Designing a helical minibinder against a DUF2513 protein

This site poses a problem of mixed chemistry. The target, a DUF2513 domain-containing protein from Eubacteriales, presents acidic side chains on its helices and loops, along with hydrophobic ones on its strands and a neighboring loop. A binder must accommodate both, and any charge it buries gives up favorable contact with water.

Target sequence: MELNADCVRDVLISLEGCEFHEHMTLDMLVDKLPDYSEEQLWYTCLKLEEGGYLDLMTVQMLRMTMPAIKQINSITFAGHEFLNTVRENKNWKKAKDIAKAAGAFSIKALGDIAKEVAAAAIKAALQSPP

Starting binder, 83 residues: SLEARKEREVDRVKIVMGAEIAGYSDQIFDLLLQHDRDAHAARGDEGRLAALERDYQRRRAALRAKRRATRARYERRIDRIRA

Folding the sequences together gives this model.
């Protein structure tokens, strides 16, 4: 299954928006993000954990190689940093365009490009007089 | 103030709602794991696997519907408190 960059960002935004009383689960994401299949959301959460952006509680299944997600414990510190760099739609679009042009479309590559795009935006803002 | 008392009551209702919703979510997850075990035990039995899948999907749908209905009831209660 191919990783969807917009699904990555949408998952993180949805989890950031959870209130204290909300139980963060894969099933909650299915309810909040109906444009993505449960399989896409499941895969995306597992890849976000692998990348160090989510902390998951998982249970091994007997019939499938992919584990079941019992709970999403938290967005990690690295996950919050990534989200902050890609939160702005202009920066996100630039990061995706650069990644596509370079032919290197992974969570790591996208994060690295997004950091450079964000740094360039900050530099431009600091050059503006008050 | 009246506004402050209303929001404290809403917060209490949200806590109770969250616990009930989490209970249904726990039941849905337990159902998935039970289905995984039952399907594993029935491997190679086409008819049994098909029956297990139908039963699993029916039970999962019923629990999800109860959870949606529960959330809707609490949200209406919150709306009434804030009115």

All structures and changes in binding described here are a computer's predictions, not experimental observations. The binder meets the target with two helices. Each mutant is made from the incumbent, the best design so far, and compared with it.

We begin with G18Y in the binder's first helix, where glycine only grazes the target's H21. The mutant ranks higher and becomes the incumbent. Tyrosine lies against target residues E19, H21 and E22 and hydrogen bonds to E19. Its ring probably supplies packing surface that glycine lacks, while its hydroxyl suits a polar loop.

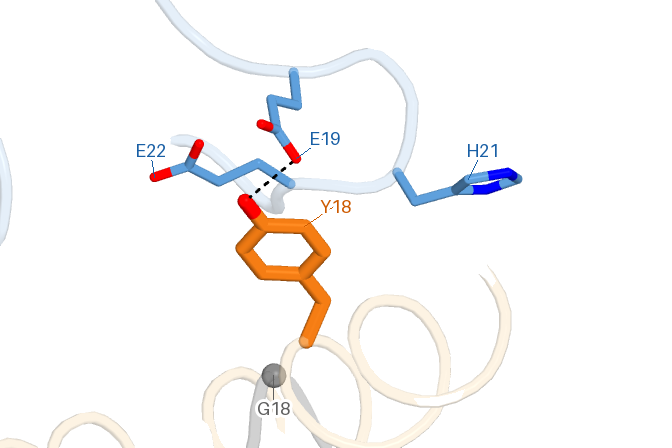
G18Y beside target E19, H21 and E22, with the old side chain gray, the new one orange and target residues blue. Each close-up shows one of several predicted models, with close polar atoms joined by dashes; the text counts only contacts that most of the models share.

I28R, on the same helix, replaces an isoleucine that scarcely reaches the target's D27. The modelled interface improves, and the change is kept. Arginine forms salt bridges with target D27 and E38, a likely better match for these acids than a hydrocarbon. The binder's S25 also gains a hydrogen bond to D27, while its R60 and R64 lose their bridges to that residue.

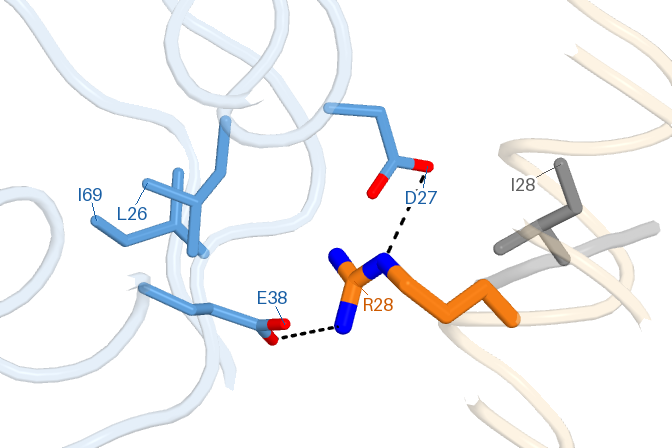
I28R with target L26, D27, E38 and I69.

D11E lengthens a first-helix acid that has no steady target contact. The ranking is about the same, so the incumbent stays. Glutamate just brushes the target's H21, apparently too lightly to matter.

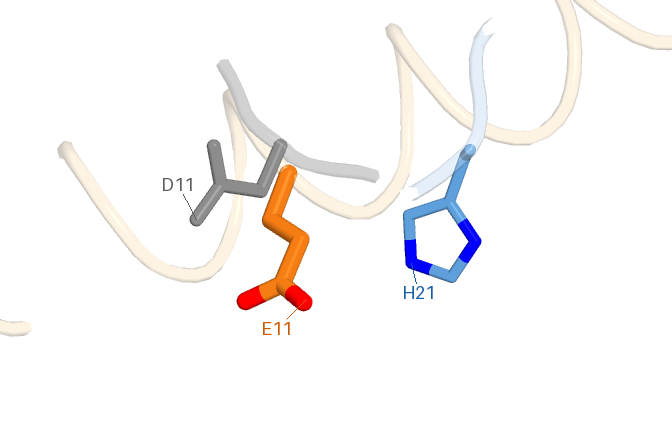
D11E near target H21.

The binder's S25 packs against target D27 and hydrogen bonds to it. Changing it, in S25N, is predicted to weaken binding. Asparagine bonds to the target's T25 instead, and binder L32 and L33 lose hydrophobic contacts farther along the helix. The smaller serine may let the helix sit more snugly.

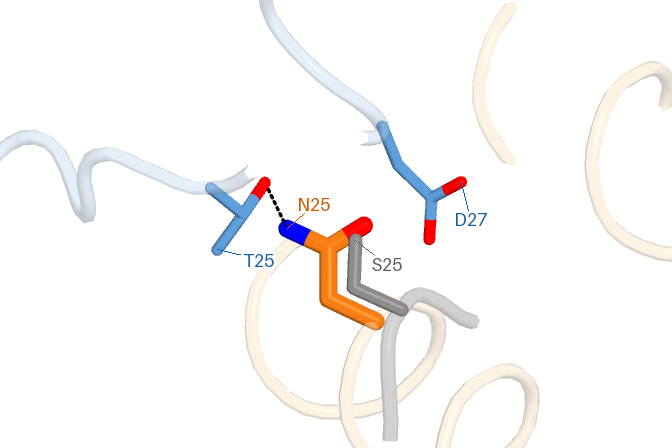
S25N with target T25 and D27.

The next mutant combines E9R and H40D in the first helix. E9 has no steady partner, and H40 rests on the target's L62. The modelled interface is essentially unchanged. R9 also finds no partner, while D40 packs against target L62 and R63 without forming a salt bridge. Neither change is kept.

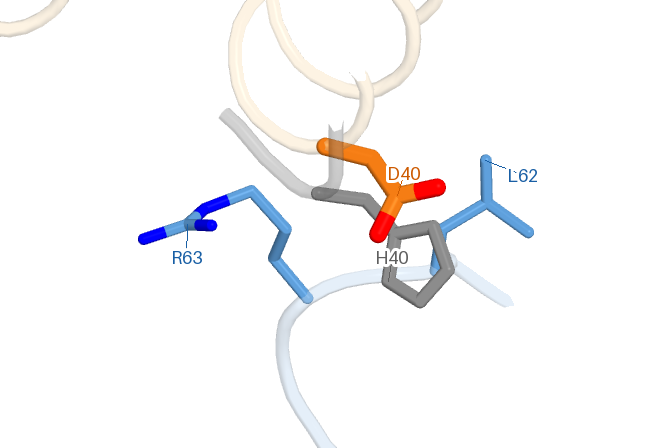
H40D, from the double mutant, with target L62 and R63.

H40D is then made alone, again replacing the histidine on target L62. It too ranks level with the incumbent. Aspartate contacts L62 and R63, but the binder's R43 now lies near the target's R63, and repulsion between them may offset any benefit.

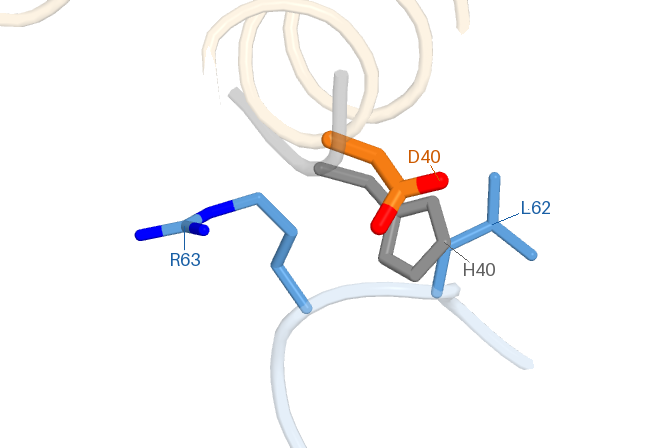
H40D alone with target L62 and R63.

L33I moves the branch point of a first-helix leucine that packs on target V59 and M61. Predicted binding hardly shifts. Isoleucine keeps V59 and loses M61, suggesting some freedom in the shape required here.

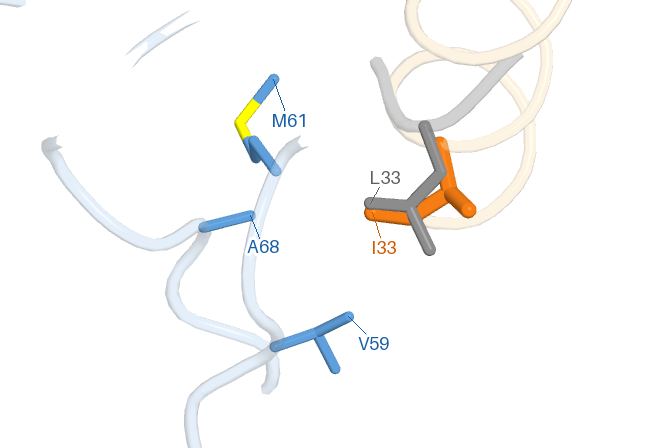
L33I with target V59, M61 and A68.

In the second helix, R64N shortens an arginine that leans on the target's V30. The rank holds steady, and the incumbent remains. Asparagine only skims target D27 and E38, but the binder's R68 gains a salt bridge to target D31, which may compensate.

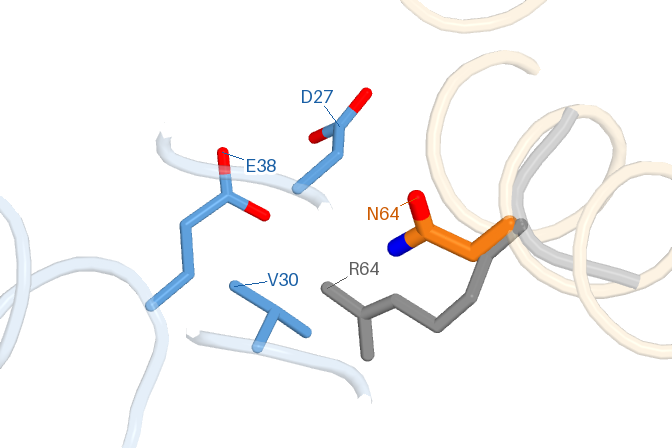
R64N with target D27, V30 and E38.

H35L in the first helix comes together with L49E in the second, and neither old residue contacts the target steadily. This mutant ranks higher, and both changes pass into the new incumbent. L35 still has no steady contact, and E49 only grazes the target's R63. Attraction to that arginine is conceivable, but the contacts do not explain the gain, and neither change can be credited alone.

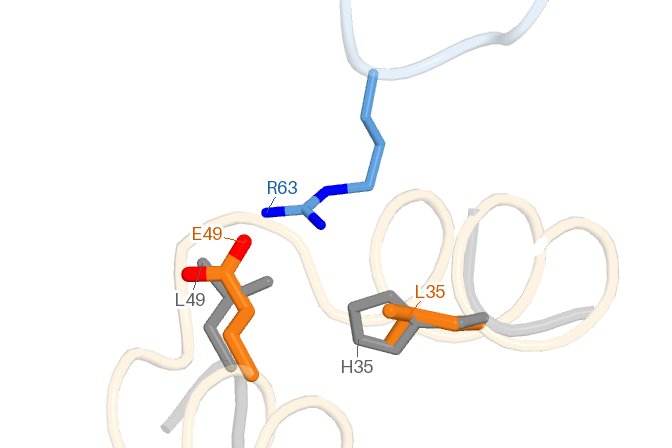
L49E and H35L with target R63.

L33V trims the binder leucine that now packs only on target V59. The modelled interface is no better or worse. Valine loses V59 and makes glancing contact with target M61, while binder L32 and L35 settle against target M64, perhaps making up the difference.

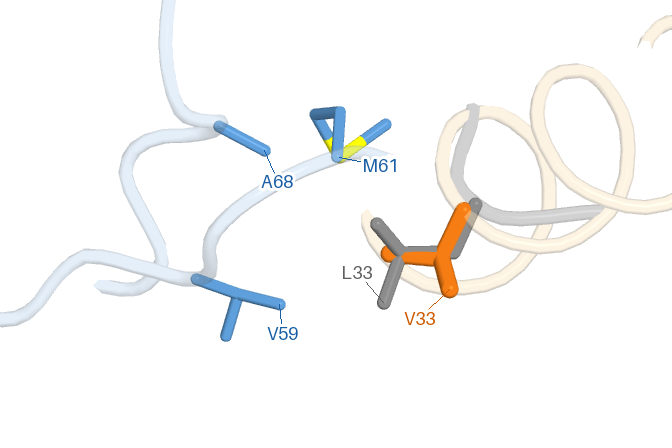
L33V with target V59, M61 and A68.

A22S and H40Y are made together in the first helix, where A22 touches target H23 and H40 now touches target L62 and R63. The pair ranks about even and is not kept. Serine adds a hydrogen bond to H23, and tyrosine retains the histidine's partners. A new hydrogen bond need not help, possibly because it replaces one to water.

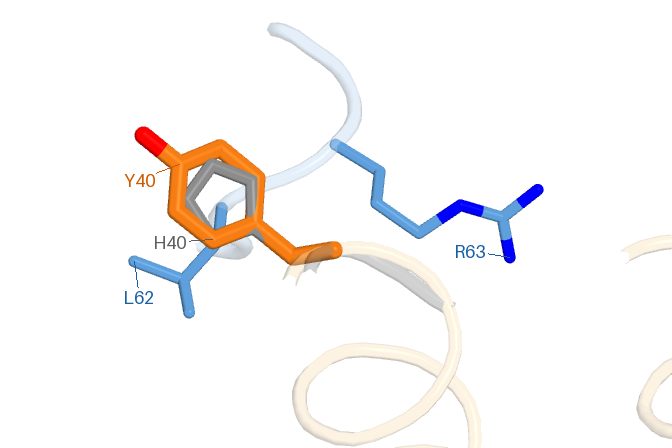
H40Y, from the double mutant, with target L62 and R63.

Y18R exchanges the binder tyrosine lying across target E19, H21 and E22 for a cation. The modelled interface deteriorates. Arginine forms salt bridges with both glutamates but leaves H21. The binder's K14 loses its own bridge to E19, and its I15 loses contact with H21. Broad packing seems to be worth more on this loop than added charge.

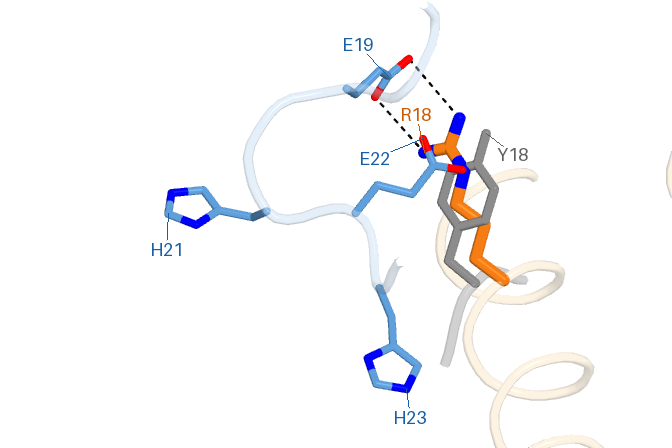
Y18R with target E19, H21, E22 and H23.

Y18D removes the same ring from the target's E19, H21 and E22, and accompanies Y56H, at a second-helix tyrosine that just reaches target E38. The mutant ranks far lower. D18 hydrogen bonds to H21 but sits close to the negative E22, and H56 has no steady contact. Losing the ring and adding repulsion is a plausible cause, although the share of each change is unknown.

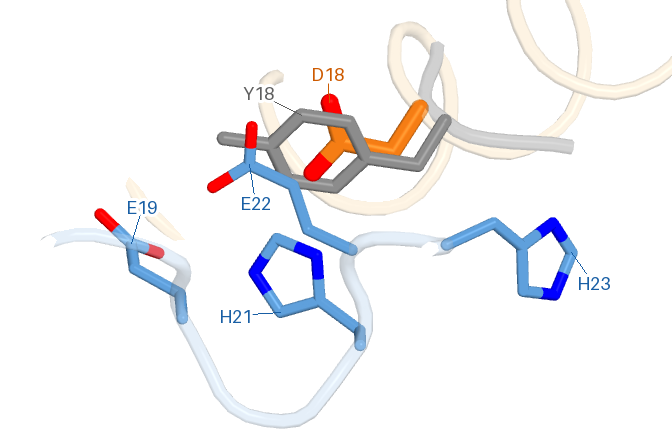
Y18D, from the double mutant, with target E19, H21, E22 and H23.

The binder's I15 packs against target H21, and I15L swaps it for its isomer. The predicted effect is negligible. Leucine makes the same contact, so either shape appears to serve.

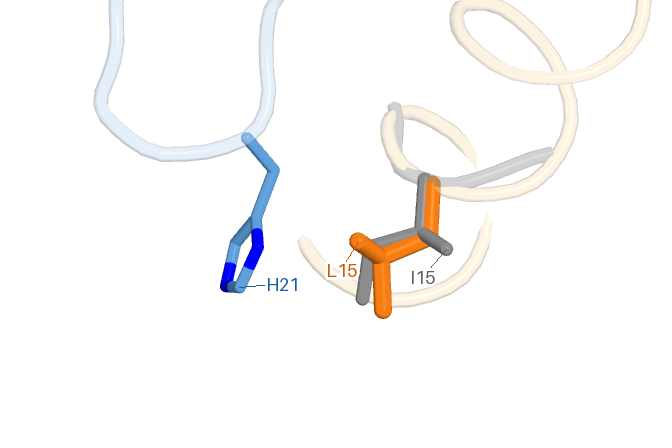
I15L with target H21.

Y18N and R28Q put neutral amides in place of the tyrosine on target E19, H21 and E22 and the arginine bridging target D27 and E38. Together they are predicted to weaken binding. N18 hardly reaches E22, and Q28 offers only a hydrogen bond to D27, although binder R60 and R64 regain their bridges to it. Both changes give up contacts, so either or both could be responsible.

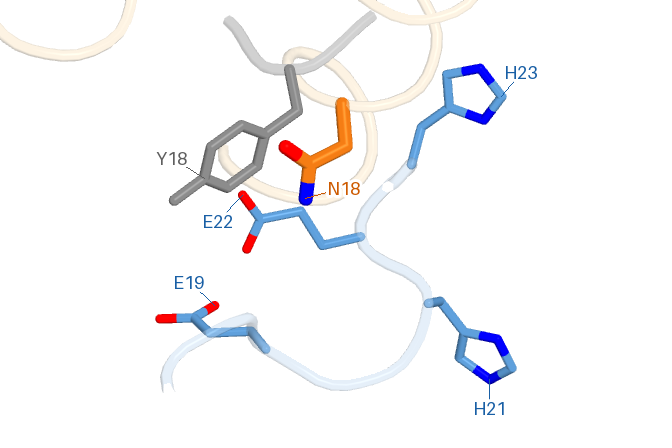
Y18N, from the double mutant, with target E19, H21, E22 and H23.

D36W replaces a first-helix aspartate that packs on target M61 and L62 and hydrogen bonds to the backbone of target L62 and R63. The mutant ranks lower. Tryptophan packs against target W42, M61, M64 and A68, but the backbone bonds vanish, and binder A39 and H40 lose contacts with the loop. The aspartate probably anchors that loop in a way that hydrophobic bulk cannot.

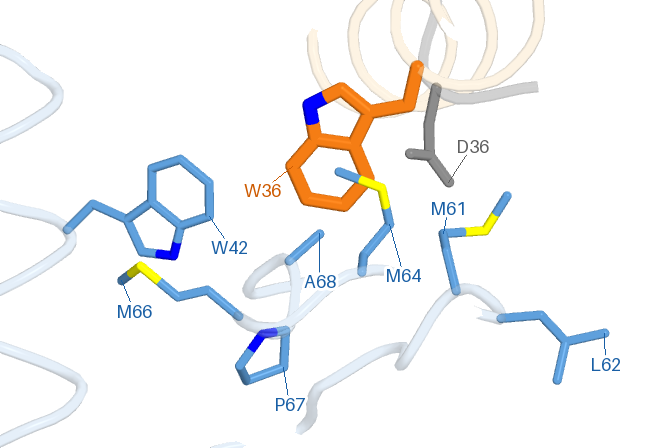
D36W with target W42, M61, L62, M64, M66, P67 and A68.

L33I is now made in the current incumbent, whose leucine contacts target V59. As before, the ranking barely moves. Isoleucine packs on V59 too, consistent with a position that accepts several aliphatic shapes.

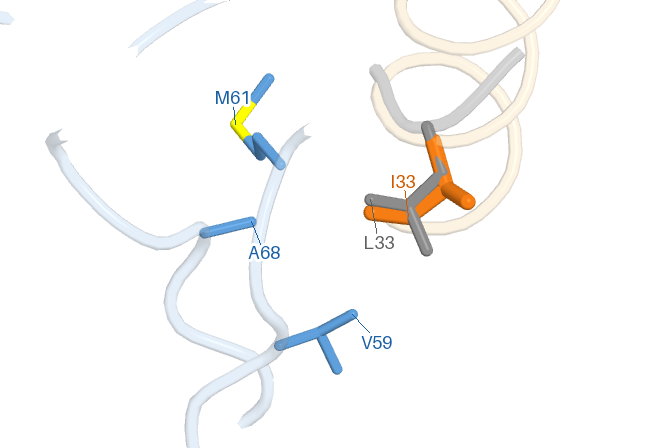
L33I in the later incumbent, with target V59, M61 and A68.

F29Y adds a hydroxyl to the first-helix ring that sits on target strand residues V59, A68, I69 and K70. The modelled interface is comparable, and the incumbent stays. Tyrosine keeps all but V59, and nearby binder residues gain packing on target M61 and M64. The hydroxyl seems tolerated but brings no evident advantage.

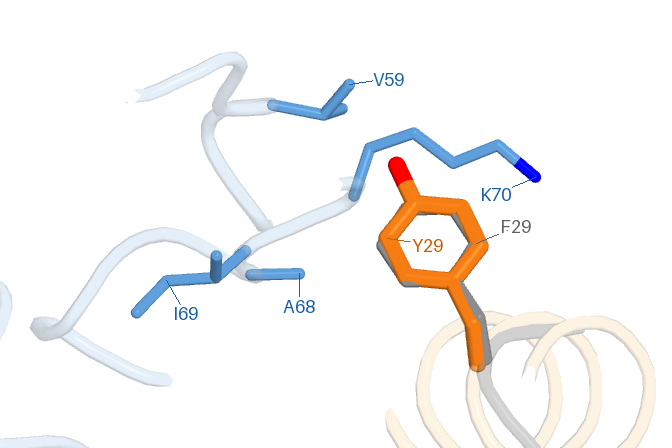
F29Y with target V59, A68, I69 and K70.

The best design overall carries G18Y, I28R, H35L and L49E. It ranks far higher than the start, and its interface is predicted with confidence.

Final binder: SLEARKEREVDRVKIVMYAEIAGYSDQRFDLLLQLDRDAHAARGDEGREAALERDYQRRRAALRAKRRATRARYERRIDRIRA

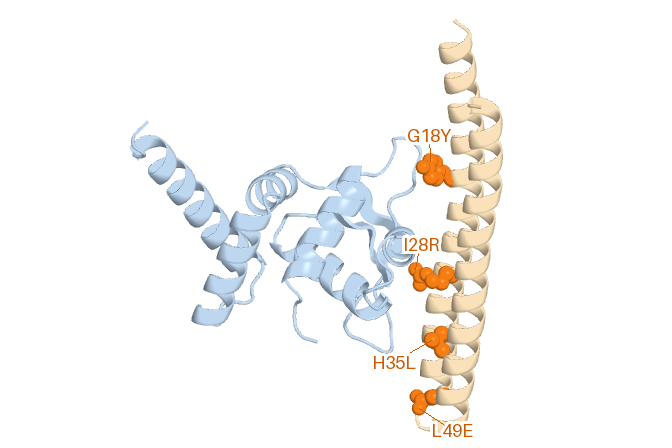
The final complex, with the target pale blue, the binder pale orange and the side chains that differ from the start as orange spheres.

On the target loop bearing E19, H21 and E22, the predictions favor tyrosine at binder position 18, flanked by K14 and an aliphatic residue at 15. Against the target's acidic helices they favor arginine at 28, which reaches D27 and E38, with a small serine at 25. The binder's R60, R64 and R67 add further salt bridges there, though R64 can be replaced. The target's strands are matched by an aromatic ring at binder position 29 and an aliphatic side chain at 33, and the backbone of its L62 and R63 by aspartate at 36. Binder position 40 is permissive, and L35 and E49 are favored as a pair for reasons that remain unclear.

The predictions argue against trading the ring at 18 for arginine, lengthening 25 to asparagine, or giving up the backbone hydrogen bonds at 36 for bulk. Small polar residues at 18 and glutamine at 28 also look unpromising, though they appear only in double mutants.